# Reading a minibinder's interface with an archaeal acylphosphatase

The starting design was a 63-residue minibinder that lay along an exposed strand of its target, an archaeal acylphosphatase, and reached across to a neighbouring helix. All structures here were computed rather than measured, as was every verdict on whether binding rose, fell or held.

Target sequence: MKRVHIFISGIVQGVFFRSNIKEKANKLNLKGFVKNLPNGKVEAIFEGKEENINEILKFCKKGPSGANIKDVEIKEGKVNNEFNSFEVRY

Starting binder: QYPKFKYFGQDYYLKDLSKDKDGNYVLTLLGKKGNEYYKAKVYLSKEEFKGYKDYVKKLLKLQ

The two are predicted to dock like this:
Amino acid sequence: MKRVHIFISGIVQGVFFRSNIKEKANKLNLKGFVKNLPNGKVEAIFEGKEENINEILKFCKKGPSGANIKDVEIKEGKVNNEFNSFEVRY
Amino acid sequence: QYPKFKYFGQDYYLKDLSKDKDGNYVLTLLGKKGNEYYKAKVYLSKEEFKGYKDYVKKLLKLQ
């Protein structure tokens, strides 16, 4: 079990990024959230099995049509079981 | 030339290892999407860095 906290910069809001991440995270049995930040970044936390985190990070780096990723910050952390589902936050 | 570095199943180039003001280890990676590069920074506590330490130091010494 792993936990990653990420911040993605670029053209990442208004391109259905959050809804696509939620759909993929659910298929991968990941918990956490994804959120648009006021500064234009996308923030997410993924908790789950490492192989599924590998897949969601691959998905995030590809991004949906219209997205353009400029920078990524990734903070590893310990799993604390704080999430029961994967949600879009506002 | 920066050495190749795999992180969470993805290929990057390892540009640098540094520390931030709080004592975290920071890996500066370059990712490629199409013909463009982007920067990825990975922040690791001392404990988390232990698993990467020998690999990262070997790669940077070969430059």
């Amino acid at each position: 079990m792993k936990r990653v906290h990420i911040f993605i910069s670029g053209i990442v809001q208004g391109v259905f990024f959050r809804s696509n991440i939620k759909e993929k995270a659910n298929k991968l049995n990941l918990k956490g959230f994804v959120k648009n930040l006021p500064n234009g970044k996308v923030e997410a936390i993924f908790e789950g099995k490492e192989e599924n985190i590998n897949e969601i990070l691959k998905f995030c780096k590809k991004g949906p049509s219209g997205a353009n990723i400029k920078d990524v910050e990734i903070k590893e952390g310990k799993v604390n079981n704080e999430f029961n589902s994967f949600e879009v936050r506002y | 030339q920066y050495p190749k570095f795999k992180y969470f199943g993805q290929d990057y180039y390892l540009k640098d290892l540094s520390k931030d003001k709080d004592g975290n280890y920071v890996l500066t990676l370059l990712g490629k999407k199409g013909n463009e590069y982007y920067k990825a920074k990975v922040y690791l506590s001392k404990e988390e860095f232990k698993g990467y330490k020998d690999y990262v130091k070997k790669l940077l010494k070969l430059q």

The binder's fourth strand paired with the target's, with binder Lys39, Lys41 and Tyr43 making backbone hydrogen bonds to target Val72, Ile74 and Glu76. From a loop, binder Phe8 settled among target Val4, Glu50, Ile53, Asn54, Leu57 and Glu76. Binder Tyr7 and Tyr52 both hydrogen-bonded to that same Glu76, while binder Leu44 and Glu48 rested against it.

Each mutant below was made from the best binder so far, the baseline, and compared with it.

## Mutant 1

If glutamine 10 to asparagine were tested, it should come out ahead of the baseline. On the binder's second strand, Gln10 had simply leaned on target Lys58. Asn10 kept that contact and added a hydrogen bond to the backbone of target Asn54, while binder Phe8 picked up target Lys2. The shorter side chain probably placed its amide better against the helix. This became the baseline.

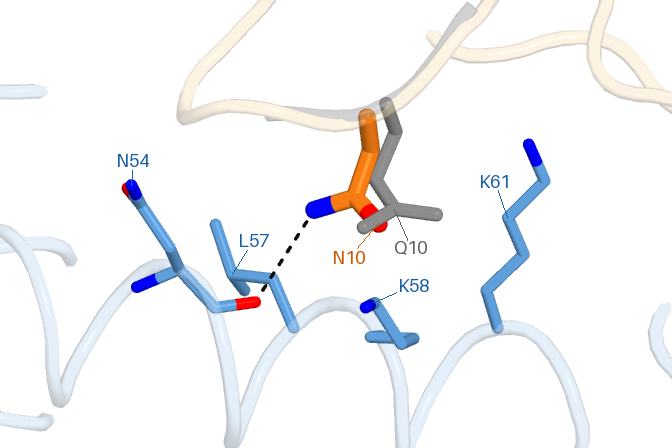
Glutamine 10 to asparagine near target Asn54 and Lys58, with the old side chain gray, the new one orange and target residues blue. In every panel, a dashed line is a polar contact in that particular model; the description keeps to bonds found in a majority of the models.

## Mutant 2

The computed binding call for valine 42 to proline with tyrosine 43 to lysine was a large loss. Both positions lay in the pairing strand, where Val42 had touched target Ile74 and Tyr43 had covered target Glu73 and Lys75. The mutant could not be placed reliably on the target. Proline lacks a backbone NH and tends to distort strands, which made it a suspect, though losing the ring may also have hurt.

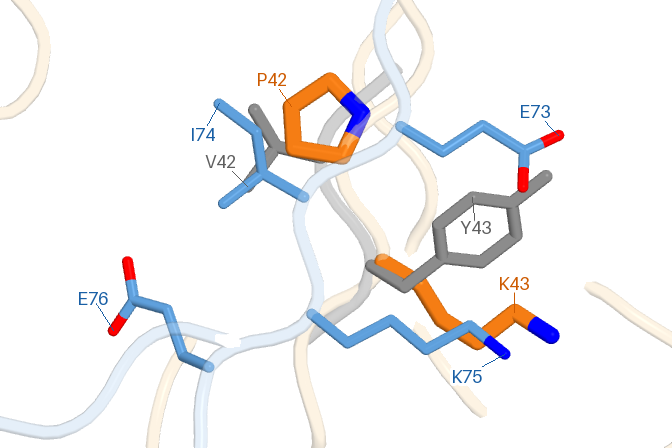
Valine 42 to proline and tyrosine 43 to lysine, overlaid on the earlier pose beside target Glu73 through Glu76.

## Mutant 3

Carrying phenylalanine 8 to histidine and lysine 41 to glutamine, the modelled complex appeared about as stable as the baseline. His8 gave up several contacts, including target Val4 and Ile53, but stayed on Leu57 and hydrogen-bonded to Asn54 and Glu76. Gln41 preserved the strand pairing, and binder Lys39 gained a salt bridge to target Asp71. New polar contacts may have offset the lost packing. Neither mutation was kept.

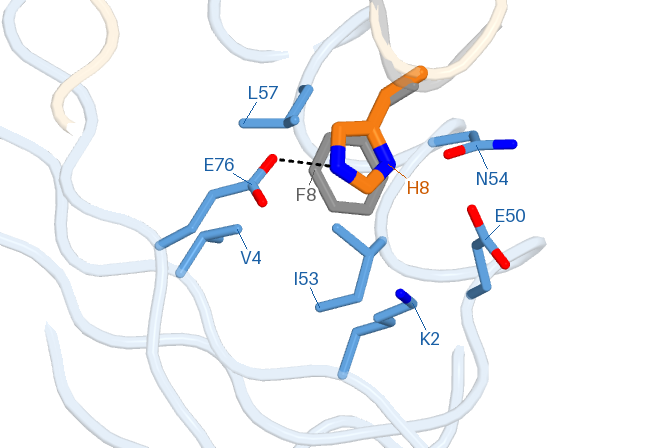
Phenylalanine 8 to histidine among target Val4, Ile53, Asn54, Leu57 and Glu76.

## Mutant 4

Predicted affinity for phenylalanine 8 to valine was severely compromised. Valine still reached target Lys2, Ile53, Asn54 and Leu57, but no longer Val4, Glu50 or Glu76. Being hydrophobic was apparently not enough here, since a small branched side chain could not span the patch as a broad ring had.

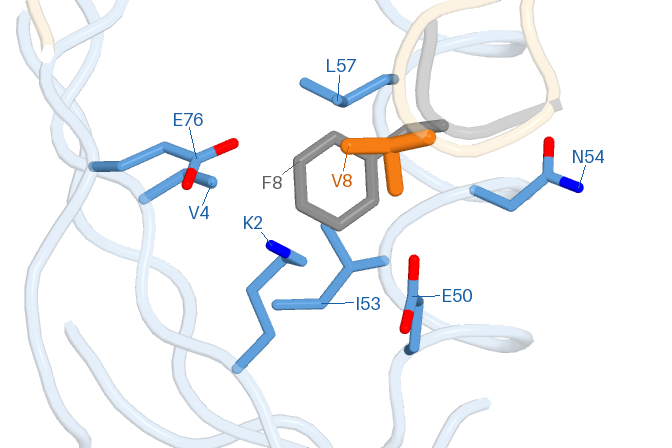
Phenylalanine 8 to valine, with target Val4, Glu50, Ile53, Leu57 and Glu76 around it.

## Mutant 5

Tyrosine 7 to histidine plus lysine 41 to aspartate: a worse binder, by prediction. On the first strand, His7 retained the hydrogen bond to target Glu76 and the contact with Ile74, but stopped packing against Glu76. Asp41 held its backbone bonds while bringing a negative charge toward target Asp71 and Glu73. Either change could have contributed, and this pair did not separate them.

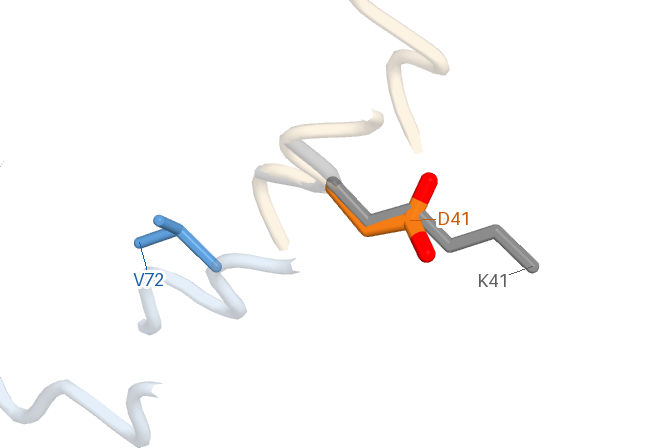
Lysine 41 to aspartate opposite target Val72.

## Mutant 6

Put to a test, leucine 44 to arginine would be expected to fall far behind the baseline. Arg44, on the fourth strand, formed a salt bridge with target Glu76, but that glutamate lost its hydrogen bond from binder Tyr52 and its packing with binder Phe8 and Glu48. The new charge pair seemed a poor trade for the arrangement that leucine had allowed.

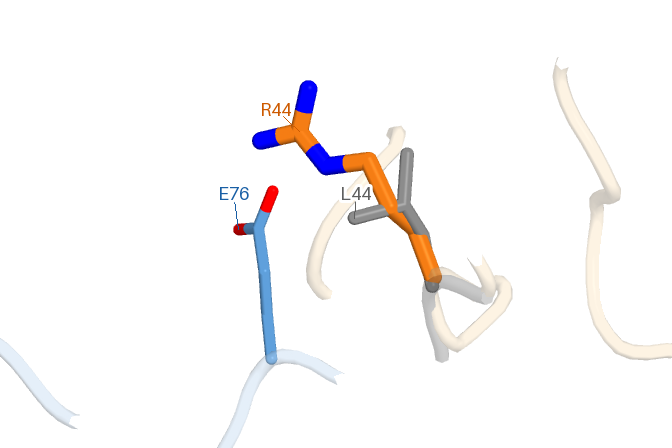
Leucine 44 to arginine next to target Glu76.

## Mutant 7

For phenylalanine 8 to tyrosine with asparagine 10 to glutamate, the prediction was a loss of binding. Tyr8 stayed on the target helix but let go of target Lys2, Val4 and Glu76, perhaps to accommodate its hydroxyl. Glu10 gained a salt bridge to target Lys61 and lost the bond to the Asn54 backbone. Binder Asp11 also lost its backbone hydrogen bond to target Lys61. The blame could not be assigned to one mutation.

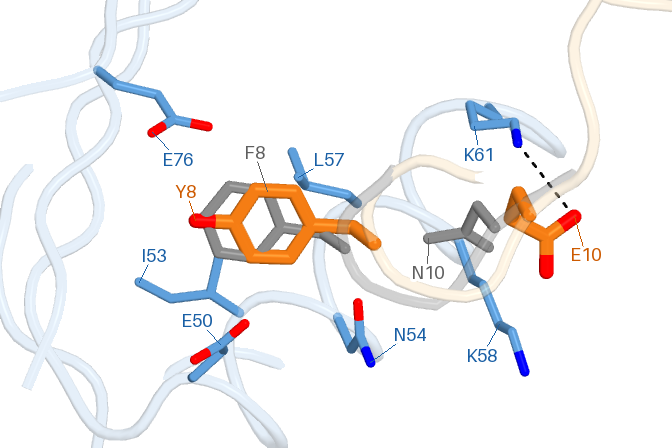
Phenylalanine 8 to tyrosine and asparagine 10 to glutamate along target Asn54, Leu57, Lys58 and Lys61.

## Mutant 8

With lysine 32 to tryptophan and glutamate 48 to asparagine, the computed complex looked roughly as stable as the baseline. Position 32, on the third strand, only grazed target Lys61 with either side chain, so the large ring found little to do. Asn48, in the binder's helix, drew back from target Glu76, and binder Lys33 exchanged one set of hydrogen bonds for another. The baseline stayed unchanged.

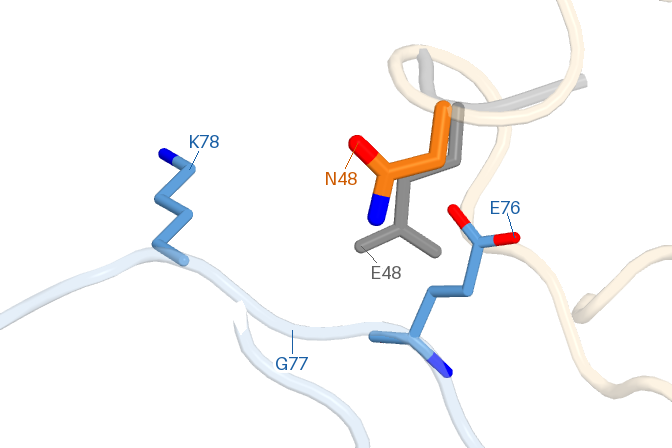
Glutamate 48 to asparagine near target Glu76, Gly77 and Lys78.

## Mutant 9

Modelled affinity for alanine 40 to valine was improved. Ala40, within the pairing strand, had scarcely reached target Val72. Valine sat against both Val72 and Ile74, although binder Val42 eased off the latter. Valine favors strands, and its extra methyl groups probably filled spare room beside these hydrophobic target residues. Val40 joined Asn10 in the baseline.

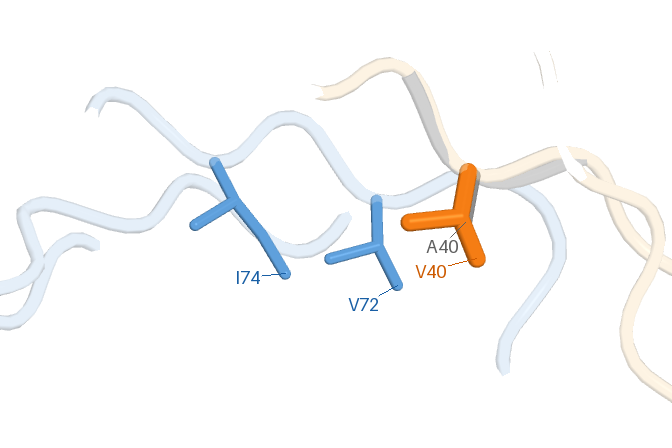
Alanine 40 to valine facing target Val72 and Ile74.

## Mutant 10

If valine 42 to threonine and tyrosine 43 to phenylalanine were tested together, they should trail the baseline by a wide margin. Thr42 made only glancing contact, like the valine before it. Phe43 still covered target Glu73 and Lys75 but lost the backbone bond to Glu76, and binder Glu48 now sat close to that acid. This end of the pairing may have loosened, though such modest contact changes did not fully explain the size of the drop.

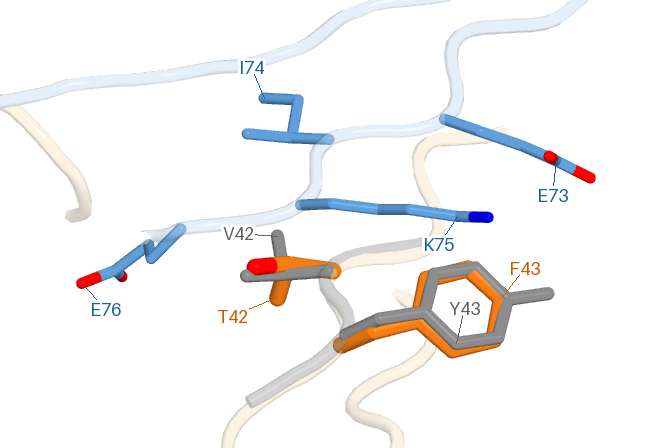
Valine 42 to threonine and tyrosine 43 to phenylalanine across from target Glu73 through Glu76.

## Mutant 11

The computed call for tyrosine 7 to histidine alone was a loss of binding. Once more His7 hydrogen-bonded to target Glu76 without packing against it, and the bond from binder Asp11 to target Lys61 disappeared. This suggested that tyrosine's larger ring mattered in addition to its hydrogen bond. It also meant that mutant 5 was weak evidence against aspartate at binder position 41.

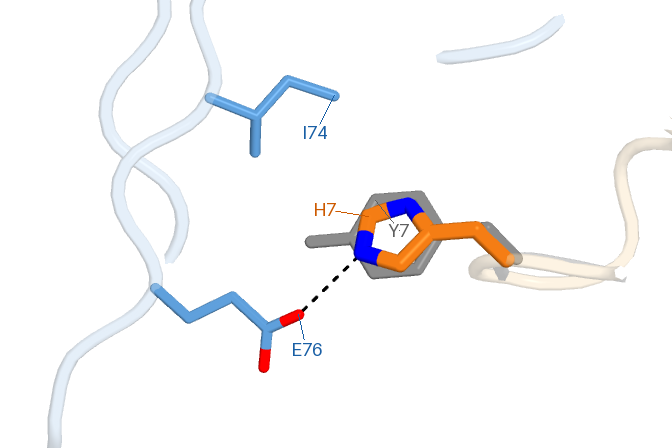
Tyrosine 7 to histidine beside target Ile74 and Glu76.

## Mutant 12

Carrying valine 40 to arginine and leucine 44 to isoleucine, the complex was predicted to be far less stable than the baseline. No dependable binding arrangement emerged, so there were no new contacts to read. A long, charged arginine would plausibly fit badly where Val40 had met target Val72 and Ile74, but the altered branching beside target Glu76 could not be cleared.

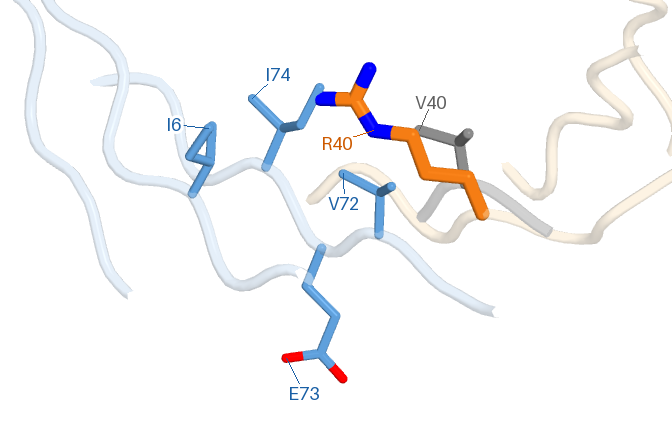
Valine 40 to arginine, superimposed on the earlier pose near target Ile6, Val72 and Ile74.

## Mutant 13

Expected affinity for tyrosine 38 to glycine with lysine 39 to glutamate was sharply reduced. Tyr38 had spread from the fourth strand over target Lys61, Ile69, Lys70 and Val72, whereas glycine merely brushed Lys70. Glu39 kept its backbone bond to target Val72, but binder Asn10 and Asp11 lost their hydrogen bonds to the helix. Lost packing, a floppier strand and an acid near target Asp71 were all plausible causes.

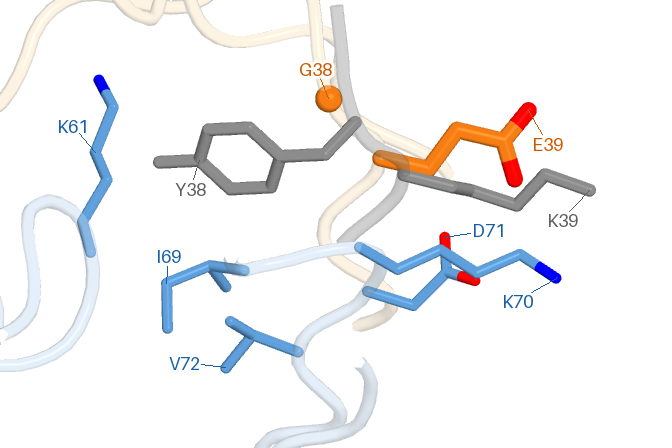
Tyrosine 38 to glycine and lysine 39 to glutamate, with target Lys61 and Ile69 through Val72.

## Mutant 14

Tyrosine 7 to phenylalanine plus phenylalanine 8 to lysine: a much weaker predicted binder. Phe7 had no hydroxyl to offer target Glu76 and hardly touched the target. Lys8 formed salt bridges with target Glu50 and Glu76 but left Val4 and Ile53. Binder Tyr43 and Tyr52 also lost their hydrogen bonds to Glu76. As in mutant 6, charge pairing apparently failed to make up for disturbing this cluster.

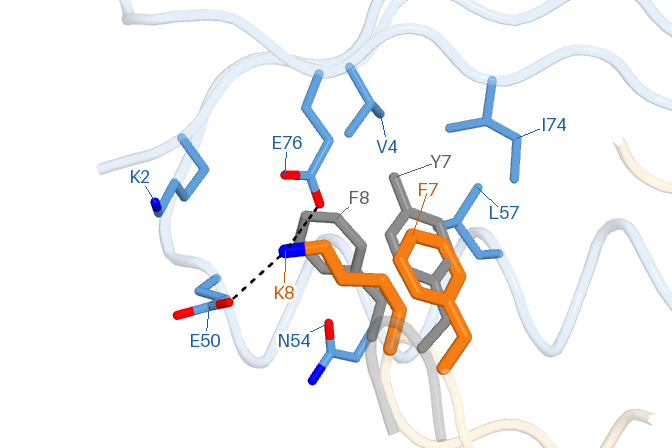
Tyrosine 7 to phenylalanine and phenylalanine 8 to lysine near target Glu50, Leu57, Ile74 and Glu76.

## Mutant 15

In a test, tyrosine 12 to arginine should finish far behind the baseline. Tyr12, on the second strand, had only skimmed target Lys61, yet the mutant had no trustworthy placement on the target. The contacts did not explain this. The ring may have supported the binder's own fold, or arginine may have been unwelcome beside a lysine-rich helix.

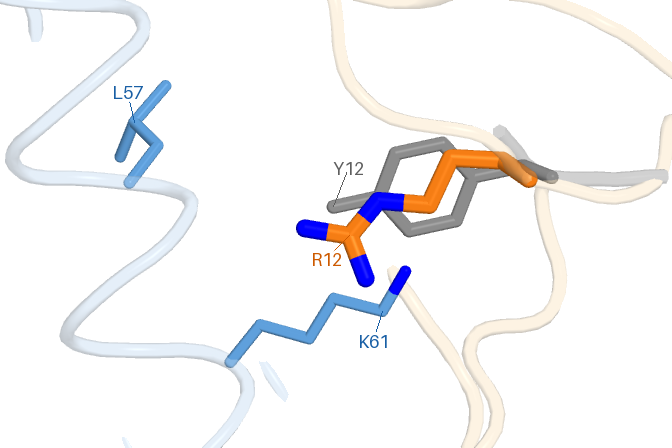
Tyrosine 12 to arginine, laid over the earlier pose by target Leu57 and Lys61.

## Mutant 16

The modelled verdict for lysine 33 to glutamine with glutamate 48 to aspartate was a large gain in binding. On the third strand, Gln33 kept the hydrogen bonds to the backbone of target Lys62 and Ala67, added another to Ile69 and nestled against that residue. Binder Tyr12 now packed against target Lys61, and binder Tyr38 bonded to its backbone.

Asp48 lost the packing with target Glu76 and a bond to Gly77, leaving two acids close together. The contacts therefore pointed toward the neutral glutamine, although it was never tried alone. Both mutations entered the baseline.

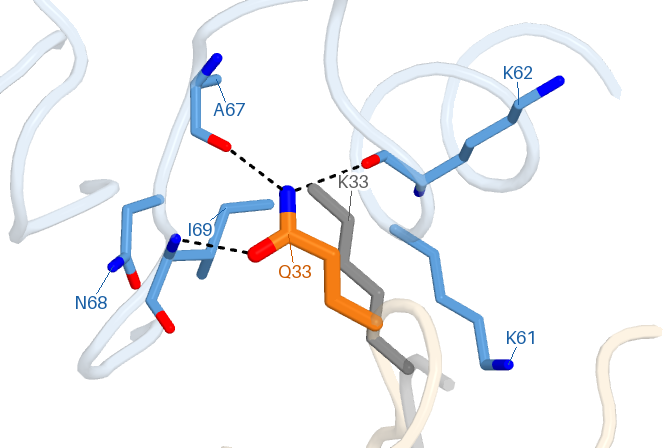
Lysine 33 to glutamine among target Lys61, Lys62, Ala67, Asn68 and Ile69.

## Mutant 17

With lysine 41 to arginine, the modelled complex seemed about as stable as the baseline. Arg41 preserved the strand pairing and formed salt bridges with target Asp71 and Glu73, while binder Tyr43 gained a hydrogen bond to Glu73. Surface charges are already well solvated by water, which may be why pairing them brought no clear benefit. The mutation was not adopted at this step.

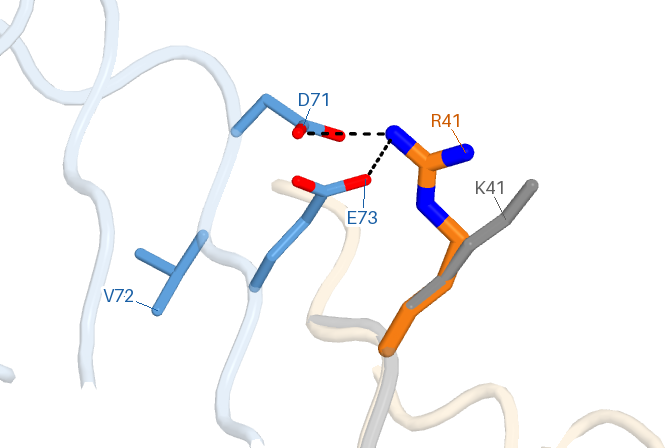
Lysine 41 to arginine opposite target Asp71, Val72 and Glu73.

## Mutant 18

For glycine 31 to alanine, lysine 41 to arginine, aspartate 48 to glutamate and tyrosine 55 to glutamate together, predicted affinity was improved. Ala31, on the third strand, rested on target Lys61, which glycine had hardly reached. Arg41 again bridged target Asp71 and Glu73. In the binder's helix, Glu48 regained its packing with target Glu76 despite their like charges, and position 55 made no lasting contact before or after.

Binder Gln33 gained a hydrogen bond to target Asn68 but lost those to Lys62 and Ala67, along with its packing against Ile69. Since Arg41 alone had been neutral, the gain probably needed at least one of the other mutations. All were kept.

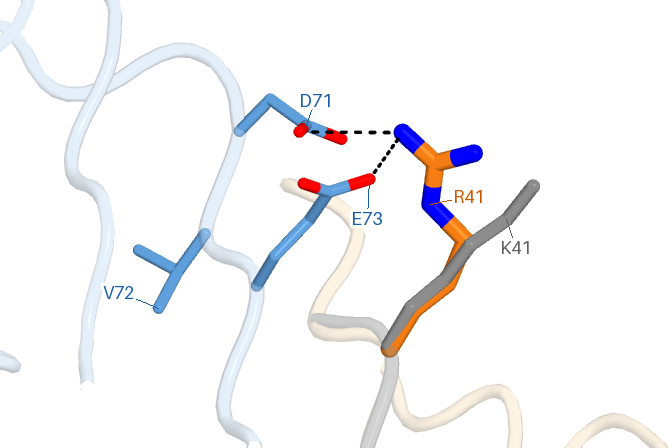
Lysine 41 to arginine in the combined mutant, beside target Asp71, Val72 and Glu73.

## The resulting design

Mutant 18 was the best overall, with a confidently modelled interface and predicted binding far better than the start. It carried Asn10, Ala31, Gln33, Val40, Arg41 and Glu55, with position 48 back at its original glutamate.

Final binder: QYPKFKYFGNDYYLKDLSKDKDGNYVLTLLAKQGNEYYKVRVYLSKEEFKGYKDEVKKLLKLQ

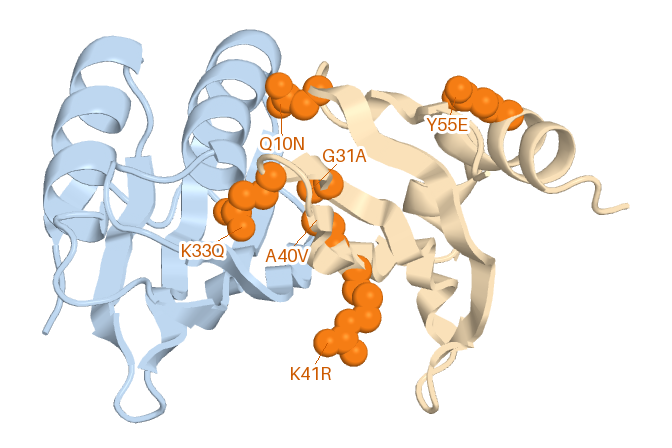
The whole final complex, with the target pale blue, the binder pale orange and side chains that differ from the start as orange spheres.

## What this target wants from a binder

The predictions favored an intact binder strand paired with target Val72 through Glu76, bearing tyrosines at 38 and 43, a compact hydrophobic valine at 40, and the original Val42 and Leu44. Mutants that put proline or glycine into this strand, or arginine at 40, fared badly, though each carried a second change.

Around target Glu76, they favored packing and neutral hydrogen-bond donors, notably binder Tyr7 and Tyr52. Binder position 8 was well served by phenylalanine's flat ring against target Val4, Ile53 and Leu57. Valine was a poor substitute, while in paired mutations histidine was tolerated and tyrosine accompanied a loss. Toward the target helix and the stretch after it, the preferred designs had neutral amides at binder positions 10 and 33 reaching the target backbone, and they retained Tyr12 despite its modest contact.

The predictions gave little reason to chase salt bridges for their own sake. Arg41 was accommodated where it left the strand pairing intact, but mutants that gained a charge pair while losing established packing and hydrogen bonds were all expected to bind worse.